Engineer: How does a nanobody grip a surface where exposed hydrophobic side chains lie among acids and an arginine? It has to cover the greasy parts without stranding the charges. That is the problem at this site on an iron-sulfur cluster assembly protein from Desmospora.

Target: MEVIIEPNTHQRLMECRPTTDAALRLAALHEGCGCGATLLYEMNWDLPQPDDLRQEVGSITVVVDRESALYFDSTLQVEHLPDANGFSLKSANQIYLSNTAL

Starting nanobody: QVQLVESGGGLVQAGGSLRLSCAASGFTASKGIFWWYRQAPGKEREWVAAIYTNSDRTWYADSVKGRFTISRDNAKNTVYLQMNSLKPEDTAVYYCNVAALDPRREFFSYWGQGTQVTVSA

Analyst: All structures and binding effects here are computed, not measured. Numbering runs sequentially along each chain, with no antibody scheme. The target offers a helix carrying E67, L70 and Y71, a strand with L53, and loops with M1, R66 and S74. Each candidate is compared with the parent, the best design so far.

Engineer: What does R57->I/F107->Y do? In CDR2, R57 hydrogen-bonds to the target's M1 backbone, and in CDR3, F107 rests against its E67 and L70.

Analyst: The candidate is a poorer predicted binder. It has no reliable bound structure, so neither substitution can be singled out.

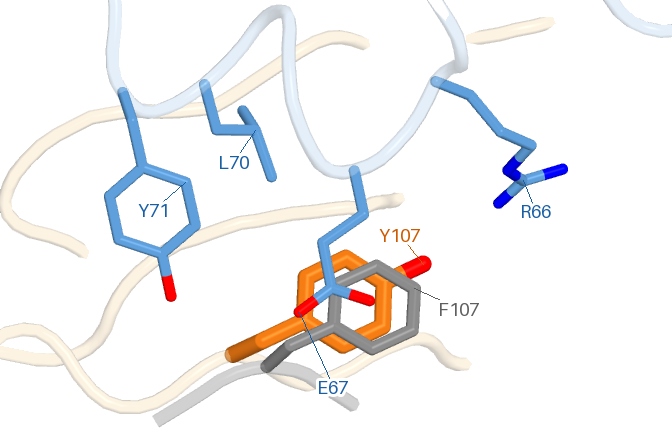
F107->Y, with the old side chain in gray, the new in orange, and target R66, E67, L70 and Y71 in blue. The close-ups each come from a single predicted structure, whose polar contacts are dashed; a bond that most other predictions lack is treated as absent in the text.

Engineer: And L101->P? That CDR3 leucine lies against the target's L70 and Y71.

Analyst: It comes out behind in the prediction, with its placement uncertain. Proline restricts the backbone and may bend the loop away from the helix.

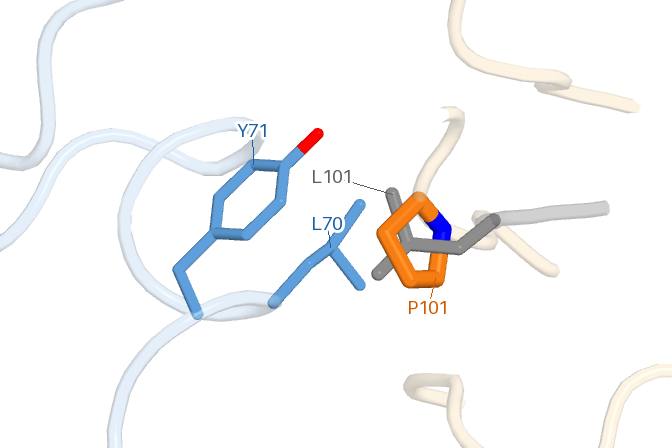
L101->P beside target L70 and Y71.

Engineer: Take Y52->E/A100->S/R105->G. The old residues only graze the target: Y52 at M1 and A69, A100 at L70, and R105 at Y71.

Analyst: The modelled interaction gets weaker, and no dependable complex emerges. Such faint original contacts don't explain the loss.

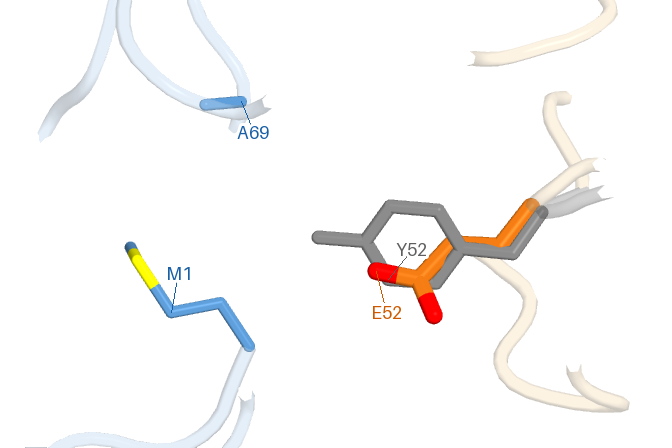
Y52->E, overlaid on the parent's pose, near target M1 and A69.

Engineer: What about I33->V/Y52->E/S109->G? Besides Y52, this changes CDR1's I33, which meets target L70, and CDR3's S109, which hydrogen-bonds to target R66.

Analyst: This is expected to be a weaker binder, and its position is unresolved. Valine offers less hydrophobic surface and glycine lacks serine's hydroxyl, so either could contribute.

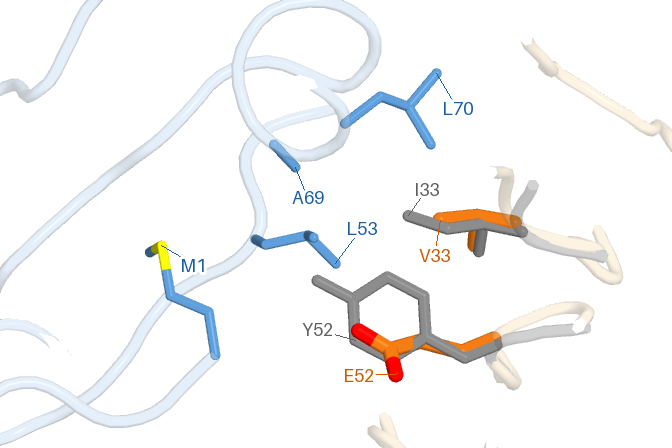
I33->V/Y52->E, overlaid on the parent's pose, with target M1, L53, A69 and L70.

Engineer: Then Y52->R alone, at that light contact with the target's M1 and A69?

Analyst: It falls behind in the prediction, without a trustworthy pose. A positive charge may sit badly near the target's amino terminus and the binder's own R57.

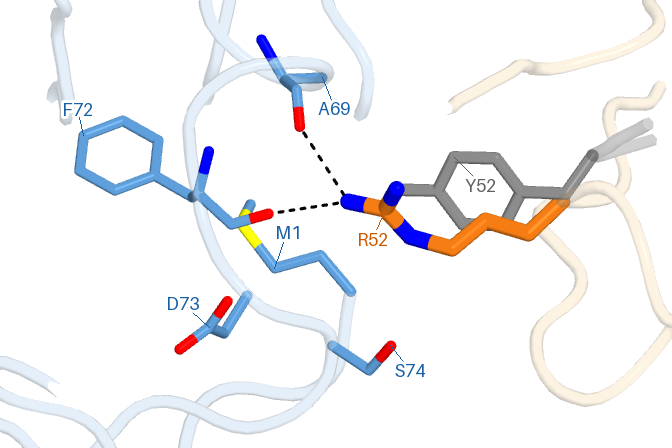
Y52->R among target M1, A69, F72, D73 and S74.

Engineer: How does Y52->E/R57->I/F107->Y fare? It replaces the CDR2 residues beside target M1 and the ring against target E67 and L70.

Analyst: It is a far better predicted binder and becomes the parent. E52 hydrogen-bonds to the target's M1 backbone and S74, I57 nestles against those same residues, and Y107 keeps the helix contacts. The other two substitutions lost without E52, so glutamate matters here, yet it also appeared in losing combinations. Possibly E52 takes over arginine's polar role while isoleucine supplies packing.

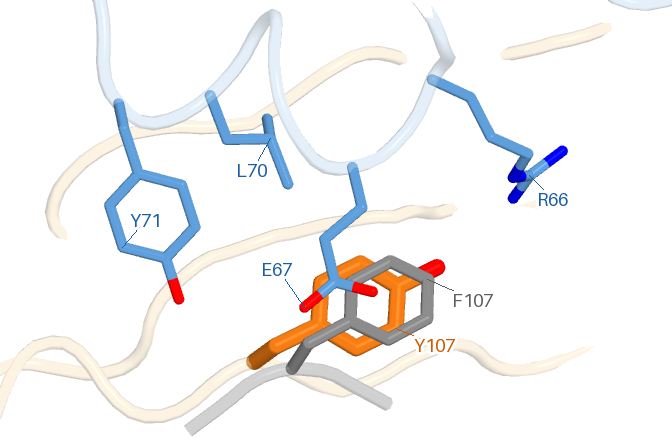
F107->Y beside target R66, E67, L70 and Y71.

Engineer: From there, T53->S/I57->G/Y107->F? The binder's T53 has no lasting contact, I57 covers target M1 and S74, and Y107 meets target E67 and L70.

Analyst: The modelled interaction gets much weaker, with no convincing bound arrangement. Losing the isoleucine's packing or the tyrosine's hydroxyl could be responsible, but their effects aren't separated.

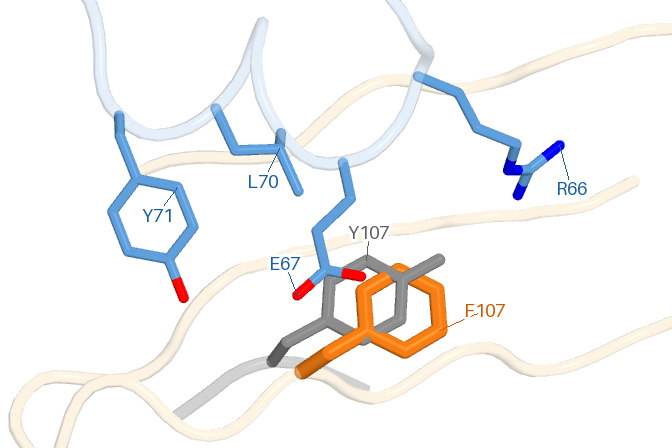
Y107->F, overlaid on the parent's pose, with target R66, E67, L70 and Y71.

Engineer: What of A29->S/S109->D? A29 in CDR1 makes no steady contact, and in this parent S109 only brushes target R66.

Analyst: The candidate comes out ahead in the prediction, and both substitutions carry forward. D109 forms a salt bridge with R66, while S29 still has no regular partner. The binder's Y107 also gains a hydrogen bond to R66, and its framework W47 packs against target L53. Pairing the arginine with a carboxylate is the likelier cause, though it isn't isolated.

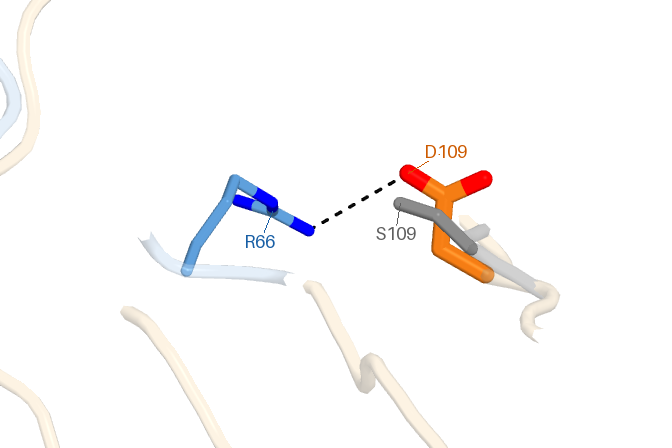
S109->D next to target R66.

Engineer: And A100->V, where the CDR3 alanine just reaches target L70?

Analyst: It is expected to be a stronger binder and is the new parent. Valine touches L70 only lightly too, so the contacts don't explain the gain. Its branched side chain might steady the loop.

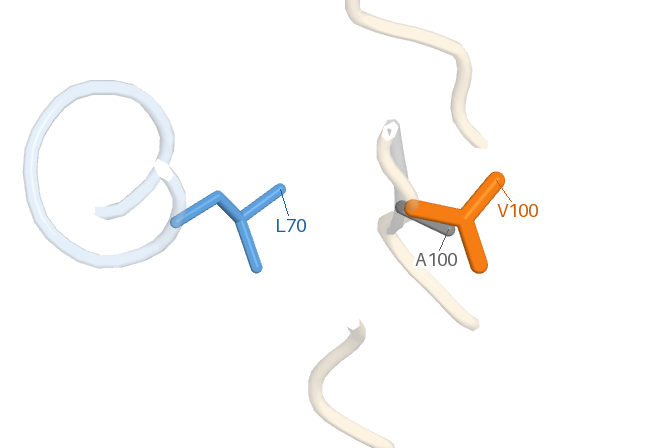
A100->V near target L70.

Engineer: Consider E52->D/L101->A/R105->H. E52 bonds to target M1 and S74, and L101 covers target L70 and Y71. R105 now leans on Y71 and hydrogen-bonds to it through its own backbone.

Analyst: That is a far poorer predicted binder. D52 loses the hydrogen bonds, probably because aspartate is one carbon shorter. A101 retains its partners, and H105 keeps Y71 while adding target H30 and L39. The lost reach at binder position 52 is the clearest suspect, although alanine also buries less surface than leucine.

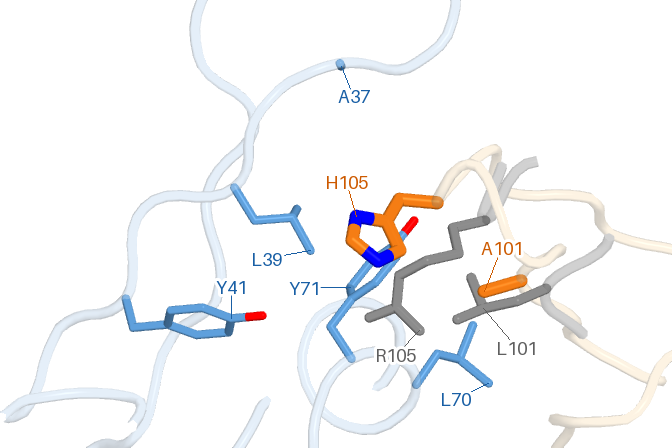
L101->A/R105->H with target A37, L39, Y41, L70 and Y71.

Engineer: What happens with T53->V/N54->D/A99->L? The two CDR2 residues have no stable contacts, and A99 in CDR3 skims target R66 and L70.

Analyst: The modelled interaction weakens. V53 stays uninvolved and D54 grazes target S74. L99 presses against target R66, E67 and L70, but the binder's L101 loses L70, and its Y107 loses the R66 bond while gaining target Y71. The added bulk may displace useful neighbours.

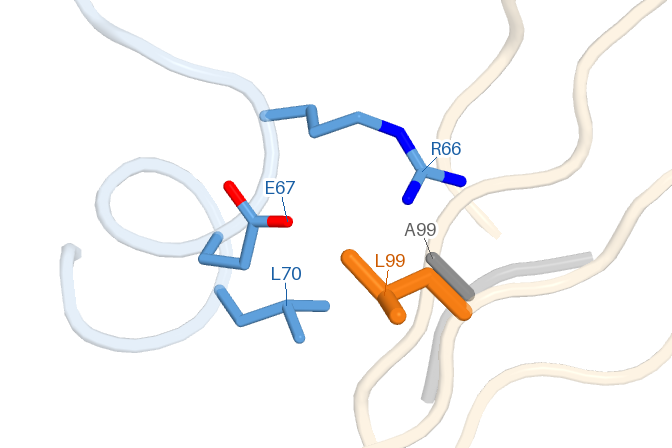
A99->L against target R66, E67 and L70.

Engineer: And G32->W/Y107->K/D109->Y? G32 in CDR1 scarcely meets target L70, Y107 lies on the helix and bonds to target R66, and D109 pairs with that arginine.

Analyst: It comes out far behind in the prediction and cannot be placed with confidence. Removing the acid while bringing lysine near R66 plausibly turns attraction into repulsion, and tryptophan may not fit where glycine sat.

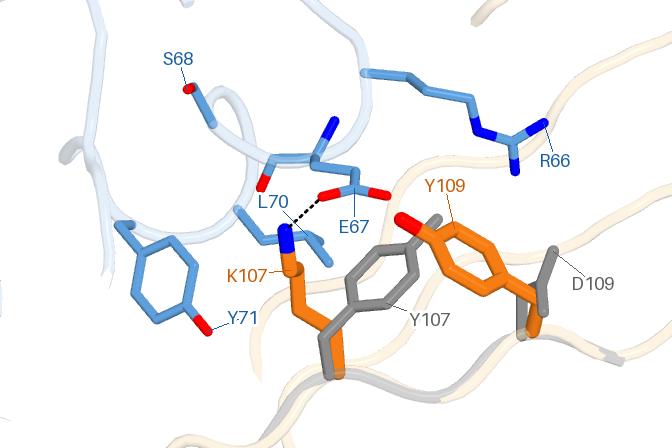
Y107->K/D109->Y with target R66, E67, S68, L70 and Y71.

Engineer: How about A99->M/R105->K/Y107->R? On the target, A99 brushes R66 and L70, R105 holds Y71, and Y107 engages R66, E67 and L70.

Analyst: The result is a poorer predicted binder. M99 fills in against R66, E67 and L70, and the binder's L101 again loses L70, as it did with leucine at 99. K105 keeps only the backbone bond to Y71. R107 lies along the helix but bonds to Y71 instead of R66. Crowding and reduced support for R66 may both count.

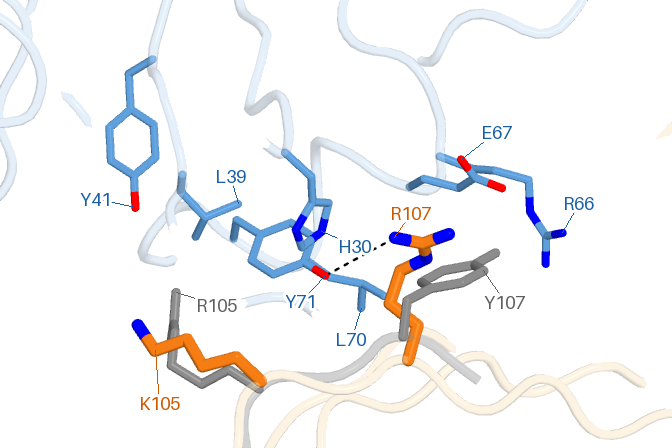
R105->K/Y107->R with target H30, L39, Y41, R66, E67, L70 and Y71.

Engineer: What does I33->W/W35->V/I57->V give? I33 sits on target L70, CDR1's W35 spans target L53 and R66, and I57 meets target M1 and S74.

Analyst: It is expected to be a much weaker binder, with no credible docked structure. Enlarging one packing residue while shrinking the others probably spoils the shape match, even though all remain hydrophobic.

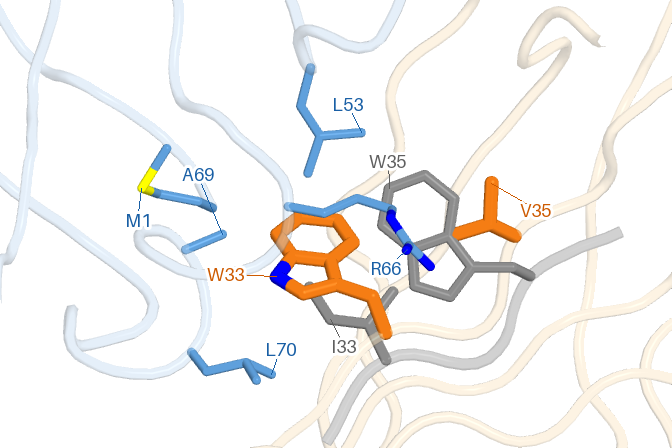
I33->W/W35->V with target M1, L53, R66, A69 and L70.

Engineer: And E52->Y/W59->F? E52 bonds to the target's M1 backbone and S74, while W59, also in CDR2, rests on its M1 and L53.

Analyst: The modelled interaction becomes far weaker. Y52 keeps the M1 bond and packs against M1 and S74, but no longer bonds to S74. F59 keeps its partners with a smaller ring. The binder's K31 gains a bond to the target's L70 backbone, while its W47 loses one to the target's D51 backbone. Either the missing carboxylate or the reduced aromatic surface could matter.

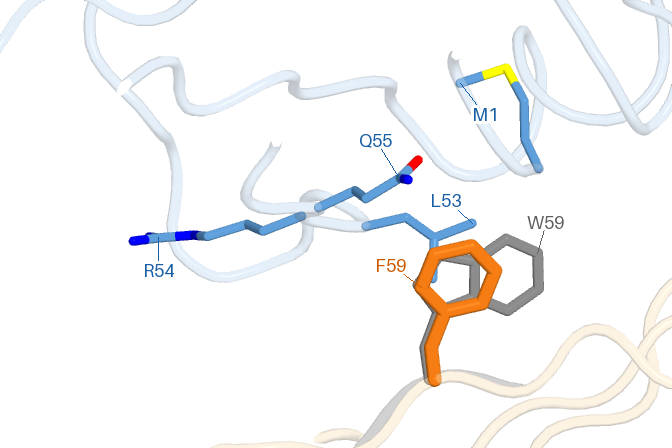
W59->F beside target M1, L53, R54 and Q55.

Engineer: What about W35->E, putting an acid where the ring covers target L53 and R66?

Analyst: It lands far behind in the prediction, despite forming a salt bridge with R66. Position 35 no longer reaches L53, framework Y37 loses its hydrogen bond to R66, and W47 shifts from target D51 onto R66. A charge pair apparently cannot replace the broad ring, which may also keep its neighbours in place.

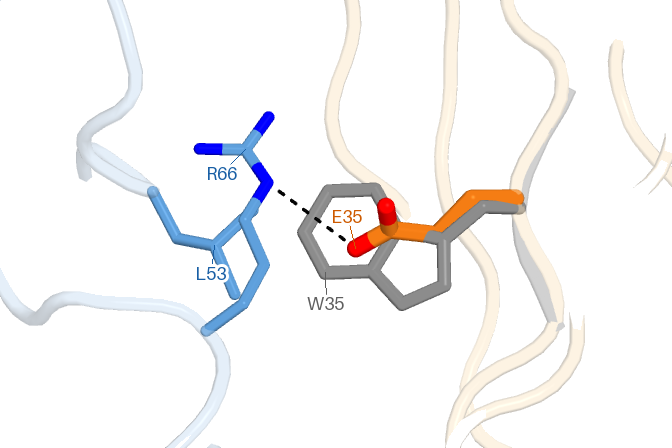
W35->E with target L53 and R66.

Engineer: Take G32->I/I57->V/A99->G. G32 and A99 lightly touch target L70, A99 also grazes target R66, and I57 covers target M1 and S74.

Analyst: This candidate is a poorer predicted binder. I32 and G99 remain marginal contacts, while V57 loses S74 and hardly reaches M1. The binder's I33 gains target A69, and its W47 switches its bond from the backbone of target D51 to that of P50. Valine may be too short at 57, though the other substitutions could alter loop shape.

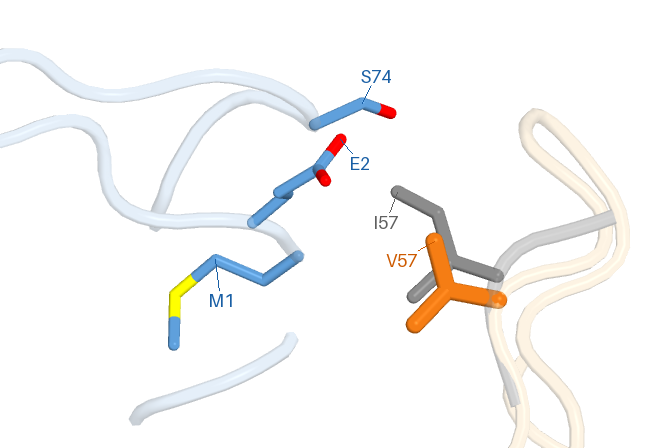
I57->V near target M1, E2 and S74.

Engineer: And D109->W, replacing the salt-bridge partner of target R66?

Analyst: The modelled interaction gets much weaker, and no reliable pose results. Losing the charge pair likely hurts, and tryptophan's bulk may add to the cost.

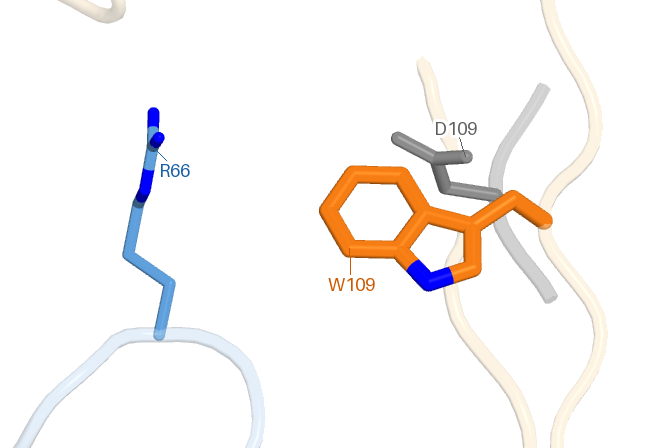
D109->W next to target R66.

Engineer: Which design stands best overall?

Analyst: The one carrying A29->S/Y52->E/R57->I/A100->V/F107->Y/S109->D. It is a far better predicted binder than the start, with a confidently modelled interface.

Its sequence: QVQLVESGGGLVQAGGSLRLSCAASGFTSSKGIFWWYRQAPGKEREWVAAIETNSDITWYADSVKGRFTISRDNAKNTVYLQMNSLKPEDTAVYYCNVAVLDPRREYFDYWGQGTQVTVSA

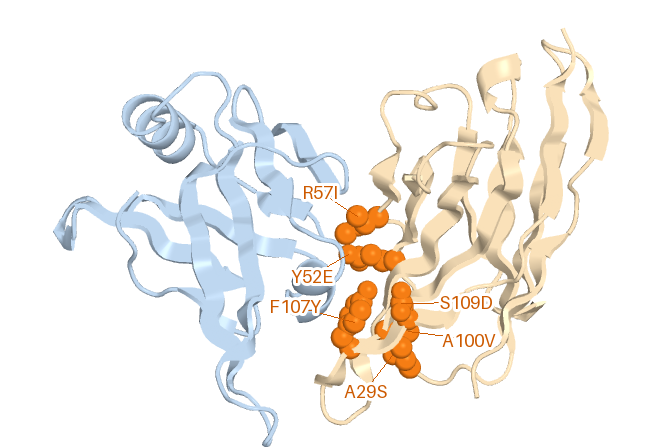
The final complex, with the target in pale blue, the binder in pale orange, and side chains that differ from the start as orange spheres.

Engineer: So what does this target want from a binder?

Analyst: The predictions favor surrounding target R66 with an acid at binder position 109, hydrogen-bonding partners at Y37, N97 and Y107, and the broad ring of W35. Near target M1 and S74, they favor glutamate at 52 together with isoleucine at 57. The binder's K31, I33, L101, R105 and Y107 cover the helix around L70 and Y71, with valine preferred to alanine at 100, while its W47 and W59 cover the L53 patch.

They disfavor proline at 101, an acid at 35 and large aromatics at 109. Less certainly, since those substitutions came in groups, they discourage shorter side chains at 52 and 57, bulk at 99 and positive charge at 107. An added contact tends not to help the predicted binding when it displaces ones already there.